# Shaping a minibinder against methylated-DNA--[protein]-cysteine S-methyltransferase

The starting design is a 92-residue minibinder that rests its first helix and parts of its first two strands against methylated-DNA--[protein]-cysteine S-methyltransferase, a DNA repair protein.

Target sequence: MSDVPEGTPFQMAVWAELLRIPRGEVRTYTQIAAAIGRPNATRAVANACGANPDAPRVPCHRVVRSDGGLGGYSGPGGIATKRRMLREEGADID

Starting binder: EYLKYKFTLDLKKKKVRYYMLYFDKKKGEEIEVIADLNLKIEGDKAILKLIRANRKLSDNFLADIEWQASQSLKALGIDVKDVEVIPDYKIN

Modelled complex:
Amino acid sequence: MSDVPEGTPFQMAVWAELLRIPRGEVRTYTQIAAAIGRPNATRAVANACGANPDAPRVPCHRVVRSDGGLGGYSGPGGIATKRRMLREEGADID
Amino acid sequence: EYLKYKFTLDLKKKKVRYYMLYFDKKKGEEIEVIADLNLKIEGDKAILKLIRANRKLSDNFLADIEWQASQSLKALGIDVKDVEVIPDYKIN
Repeated sequence: MSDVPEGTPFQMAVWAELLRIPRGEVRTYTQIAAAIGRPNATRAVANACGANPDAPRVPCHRVVRSDGGLGGYSGPGGIATKRRMLREEGADID
Repeated sequence: EYLKYKFTLDLKKKKVRYYMLYFDKKKGEEIEVIADLNLKIEGDKAILKLIRANRKLSDNFLADIEWQASQSLKALGIDVKDVEVIPDYKIN
């Protein structure tokens, strides 16, 4: 919690949940929304992930769509970088 | 960049006030965001109608208002399934 970047309380709640995702694991945007008590806020969670000011330390690349798609990545290199990072971490993203 | 915030929800008066002060690095200035909203609970949904704000609210602040309202209502024992802000308001 002490290493959560500054943002709105909502953004910080999302980023704190991202910091709990271990290397090699992923969560869905829906799972993050549920974890912060807003199960119907999946789109807002995705927007907060995209606003992450400290990628990859705050691991927004570890959040994917429930349908298996990777979603977006606002860091350098876009979705290709997200896919590479997940594969390097050993995540099951097929 | 977020210097101070305050969120107030009065269930009896059905009023919400949102306050945020942050530093906008791109503009090099402190930005103050103030919004007043009316609260209405319809079934398992909370609706927050913006009455006025000192500036147009980006999606970032709308989502934050929704989240803080949800947390405040839950603390009062009201566990709604959805919270929505309706941004039809007059800028002061």

The binder's helix covers target Thr8 through Gln11 and reaches Ala13, Ile36 and Arg38. Its strands meet target Gly7, Thr8 and Pro9, while binder Lys81, in a loop, makes a backbone hydrogen bond to target Asn40.

All structures and binding changes here are computed predictions, not measurements. Each trial mutates the baseline, the best design so far.

## Trial 1: N60W

Q: Binder Asn60, on the helix, hydrogen-bonds to target Gln11. Is N60W predicted to improve on the baseline?

A: No, it is a large step backward. The variant cannot be placed reliably on the target. Tryptophan may be too bulky to preserve this polar contact.

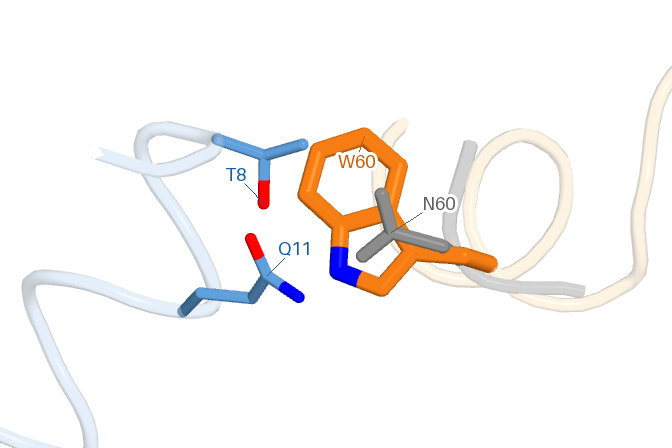
N60W overlaid on the earlier pose, with the old side chain gray, the new one orange, and target Thr8 and Gln11 blue. The close-ups each come from a single predicted structure, whose polar contacts are dashed; the description keeps to bonds found in a majority of the models.

## Trial 2: W67M

Q: Trp67, on the binder's helix, touches target Pro9, Phe10, Ala13 and Arg38 and hydrogen-bonds to the Ile36 backbone. How does W67M affect the bound state?

A: The modelled complex is strongly destabilised, with no dependable arrangement. Flexible methionine probably cannot replace a flat aromatic face on this patch.

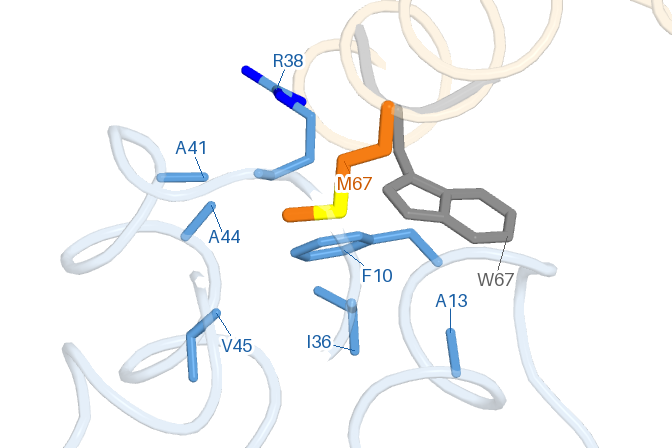
W67M overlaid on the earlier pose, near target Phe10, Ala13, Ile36 and Arg38.

## Trial 3: Q68D

Q: Next along the binder's helix, Gln68 lies against target Pro9. Is the binder improved by Q68D?

A: It appears not; predicted binding worsens sharply, and the binder's placement becomes uncertain. Aspartate is shorter and charged, probably a poor partner for proline's nonpolar ring.

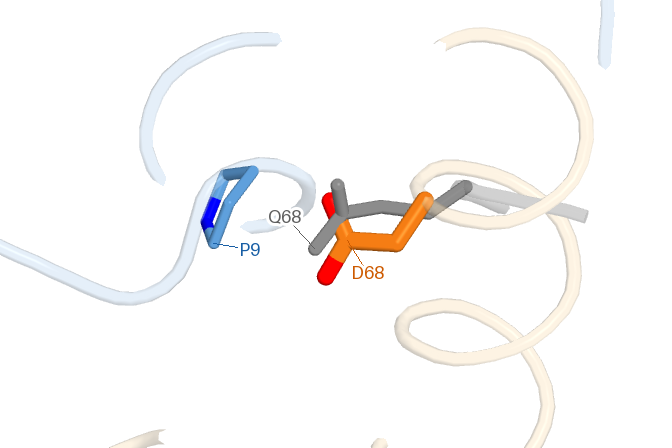
Q68D beside target Pro9.

## Trial 4: E66Y

Q: Binder Glu66, also helical, forms a salt bridge with target Arg38. Should E66Y bind better or worse than the baseline?

A: Far worse, by prediction. No convincing complex emerges, plausibly because neutral tyrosine gives up the charge pairing.

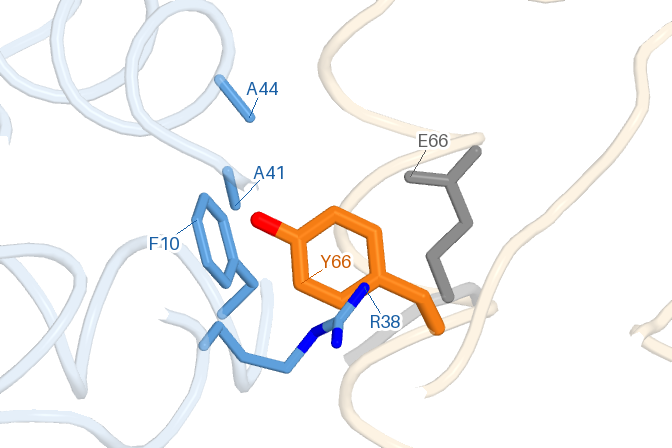
E66Y with target Phe10, Arg38, Ala41 and Ala44.

## Trial 5: L37F

Q: Leu37, on the binder's third strand, has no lasting contact with the target. Is L37F a predicted improvement?

A: No, it is a step backward. Phe37 also stays off the target, and binder Phe61 loses its contact with target Thr8. The larger ring may disturb the binder's internal packing and shift the helix.

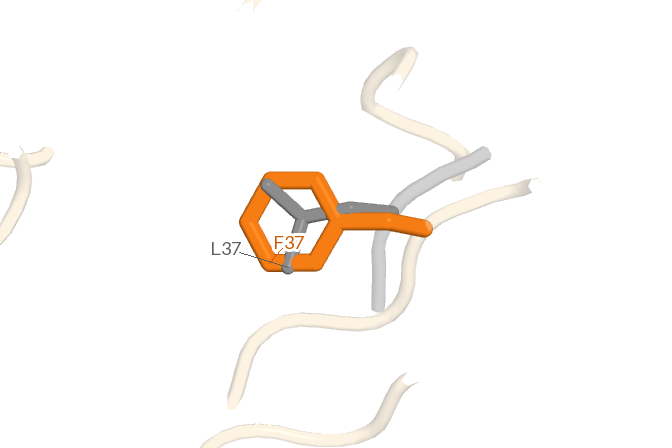
L37F, with no target residue near enough to show.

## Trial 6: E66R

Q: Binder Glu66 still pairs with target Arg38. What does E66R do to the bound state?

A: It greatly destabilises the computed complex, leaving the binder's position unresolved. Like charges probably repel, though the tyrosine result suggests that losing the acid is costly in itself.

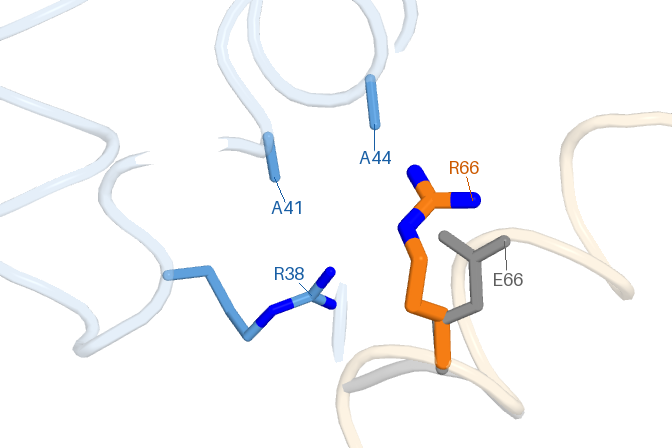
E66R overlaid on the earlier pose, near target Arg38, Ala41 and Ala44.

## Trial 7: L3Y

Q: Leu3, on the binder's first strand, makes no persistent target contact. Does L3Y improve the binder?

A: It appears so; predicted binding improves. Tyr3 lies against target Glu6 and Gly7, so its longer side chain seems to extend the interface along this loop. L3Y joins the baseline.

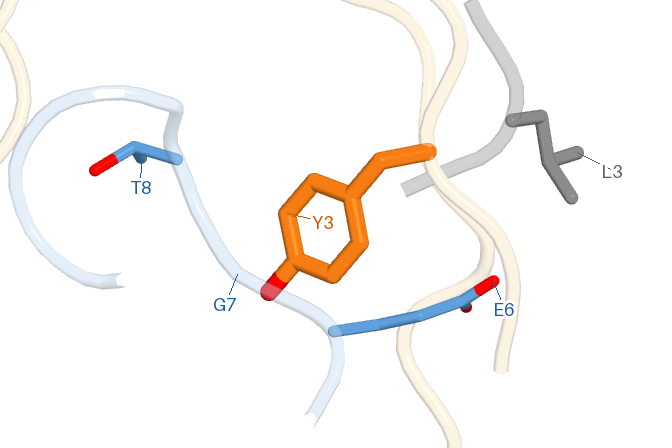
L3Y with target Glu6, Gly7 and Thr8.

## Trial 8: D64E

Q: Asp64, on the binder's helix, touches target Thr8, Pro9 and Phe10 and hydrogen-bonds to the Phe10 backbone. Should D64E bind better or worse?

A: Much worse; predicted binding drops steeply. Glu64 keeps those contacts and adds a hydrogen bond to Thr8, while binder Asn60 gains one to target Asn47. However, binder Tyr3 leaves target Glu6, and binder Phe61 leaves Thr8. The extra methylene may push the partners out of register.

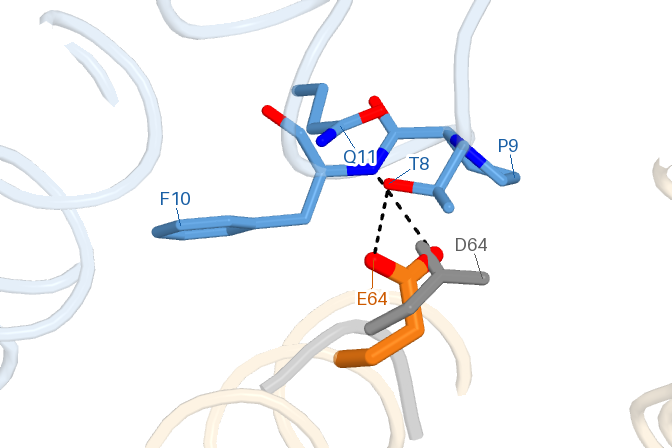
D64E with target Thr8, Pro9, Phe10 and Gln11.

## Trial 9: M20V

Q: Met20, on the binder's second strand, rests against target Thr8. Is M20V expected to improve on the baseline?

A: No, it is a setback. Val20 loses Thr8 and only grazes target Pro9. Valine may be too small to fill the space methionine leaves.

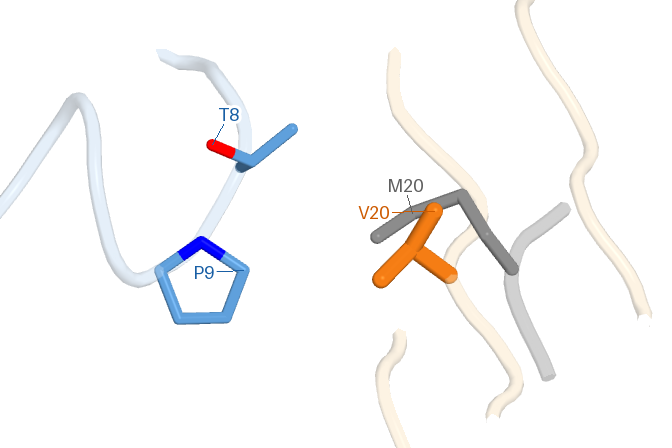
M20V near target Thr8 and Pro9.

## Trial 10: E1M, Y3N, F61Q and D64Y

Q: Binder Glu1 brushes target Glu6, and binder Tyr3 meets Glu6 and Gly7. On the helix, Phe61 touches target Thr8, and Asp64 holds target Thr8 through Phe10. How do E1M, Y3N, F61Q and D64Y together affect the bound state?

A: It is predicted to be severely destabilised, with no trustworthy placement. Losing Asp64's hydrogen bond or the rings of Tyr3 and Phe61 could matter, but no single mutation can be blamed.

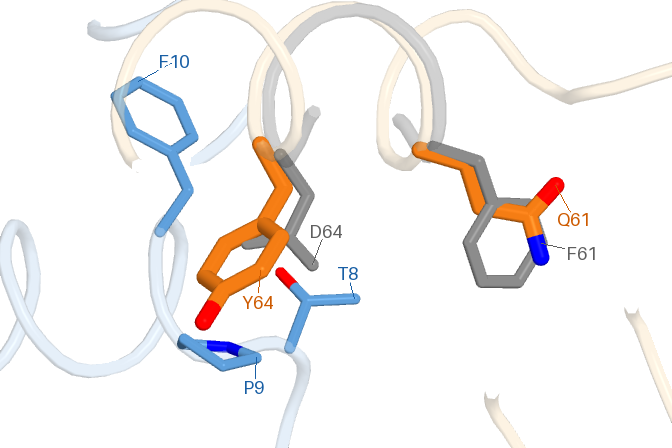
D64Y and F61Q overlaid on the earlier pose, near target Thr8, Pro9 and Phe10.

## Trial 11: W67F

Q: In this baseline, binder Trp67 touches target Pro9, Phe10, Ala13 and Arg38, without its earlier bond to Ile36. Is the binder improved by W67F?

A: It appears so; modelled binding strengthens. Phe67 keeps the same partners, and binder Asp82 now touches target Asn40. Given the methionine result, the site seems to favor an aromatic ring, with the smaller one fitting more comfortably. W67F is carried forward.

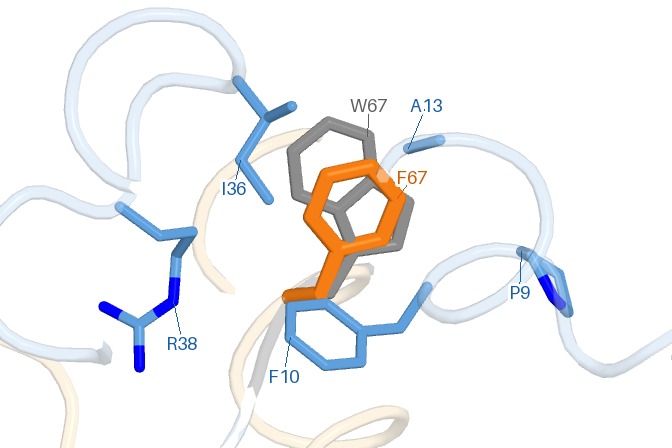
W67F among target Pro9, Phe10, Ala13, Ile36 and Arg38.

## Trial 12: A63W

Q: Ala63, on the binder's helix, sits against target Phe10. Would A63W bind better or worse?

A: Far worse in the prediction, which settles on no clear complex. Alanine probably permits a close approach that tryptophan obstructs.

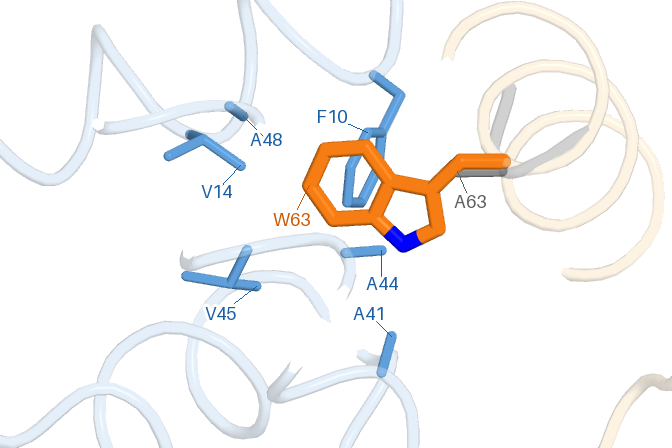
A63W overlaid on the earlier pose, near target Phe10, Val14, Ala44 and Val45.

## Trial 13: Y5F

Q: Tyr5, on the binder's first strand, contacts target Pro9. Is Y5F predicted to be an improvement?

A: No, it is a step backward. Phe5 still touches Pro9, so the contacts do not explain why the hydroxyl matters.

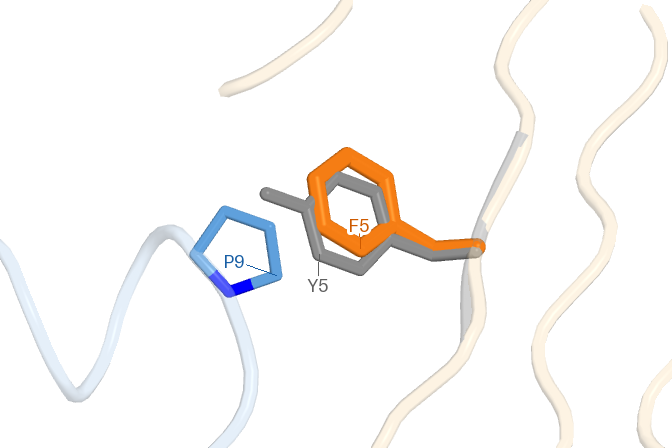
Y5F beside target Pro9.

## Trial 14: D64E

Q: With Phe67 in the binder, Asp64 still touches target Thr8 through Phe10 and bonds to the Phe10 backbone. How does D64E affect this bound state?

A: The modelled complex is again strongly destabilised. Glu64 hydrogen-bonds to Thr8 and the Phe10 backbone but nestles only against Phe10. Binder Asp59 gains a salt bridge to target Arg43, and binder Asn60 a hydrogen bond to target Asn47. Binder Tyr3 and Phe61 again lose target Glu6 and Thr8, respectively. Added polar contacts apparently cannot make up for a shifted fit.

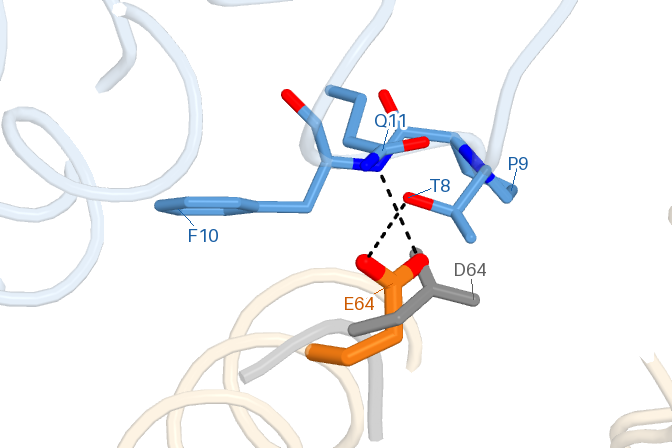
D64E near target Thr8, Pro9, Phe10 and Gln11.

## Trial 15: M20I, L50I, L62I and I78V

Q: Binder Met20 touches target Thr8, whereas binder Leu50 (fourth strand), Leu62 (helix) and Ile78 (loop) make no sustained target contact. Do M20I, L50I, L62I and I78V together improve the binder?

A: It appears so; predicted binding improves. None of the new side chains steadily touches the target, so the contacts do not explain the gain. Better packing within the binder is possible, but no mutation can be credited alone. All four enter the baseline.

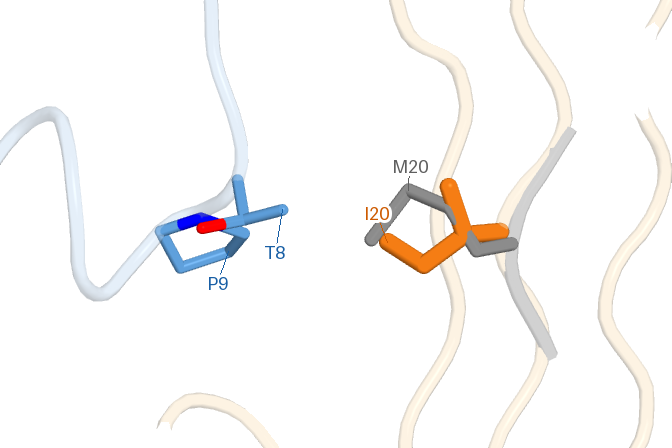
M20I near target Thr8 and Pro9.

## Trial 16: Y3L, K6P, I62L and F67W

Q: Binder Tyr3 now spans target Glu6 through Thr8, and binder Phe67 meets target Pro9, Phe10, Ala13 and Arg38. Binder Lys6 (first strand) and Ile62 lack lasting target contacts. Should a variant carrying Y3L, K6P, I62L and F67W bind better or worse than the baseline?

A: Much worse; predicted binding falls and the placement becomes unreliable. The set reverses three mutations adopted earlier, and proline may disrupt the strand, but these effects cannot be separated.

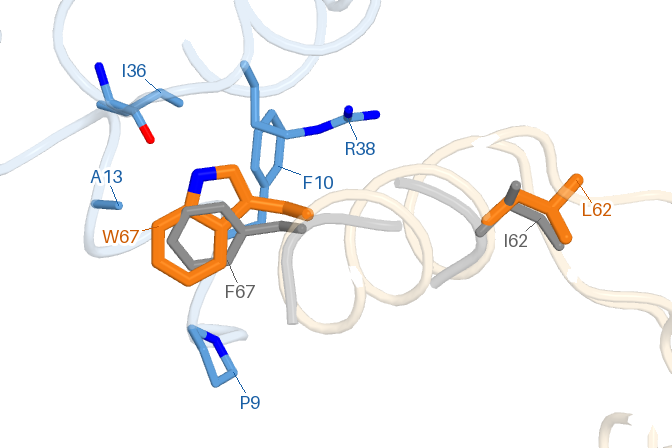
F67W and I62L overlaid on the earlier pose, near target Pro9, Phe10, Ala13, Ile36 and Arg38.

## What this target wants from a binder

The best design comes from trial 15 and carries L3Y, M20I, L50I, L62I, W67F and I78V. Its interface is confidently modelled, and it is predicted to bind far better than the start.

Final binder: EYYKYKFTLDLKKKKVRYYILYFDKKKGEEIEVIADLNLKIEGDKAILKIIRANRKLSDNFIADIEFQASQSLKALGVDVKDVEVIPDYKIN

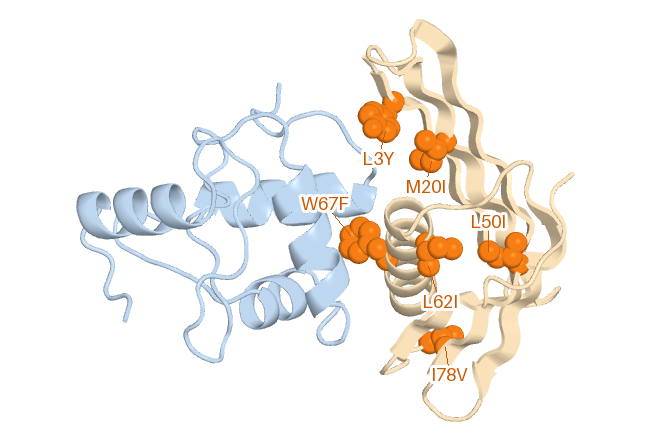
The final complex, with the target pale blue, the binder pale orange and side chains that differ from the start as orange spheres.

The predictions favor a binder that closely covers target Glu6 through Phe10 and pairs a charge with Arg38. On the binder's helix, that means a short acid at 64 for the Phe10 backbone, glutamate at 66 for Arg38, and a compact aromatic ring at 67. Small Ala63 and neutral, polar Asn60 and Gln68 are each preferred to the one alternative tried. On the first strand, the predictions favor tyrosines at 3 and 5, while position 20 need not touch the target.

They disfavor great bulk at binder positions 60 and 63, a longer acid at 64, loss of the negative charge at 66, methionine at 67 and aspartate at 68. Valine at 20 and phenylalanine at 37 carry smaller penalties. Preserving the close fit around target Thr8, Pro9 and Phe10 appears to matter more than adding hydrogen bonds.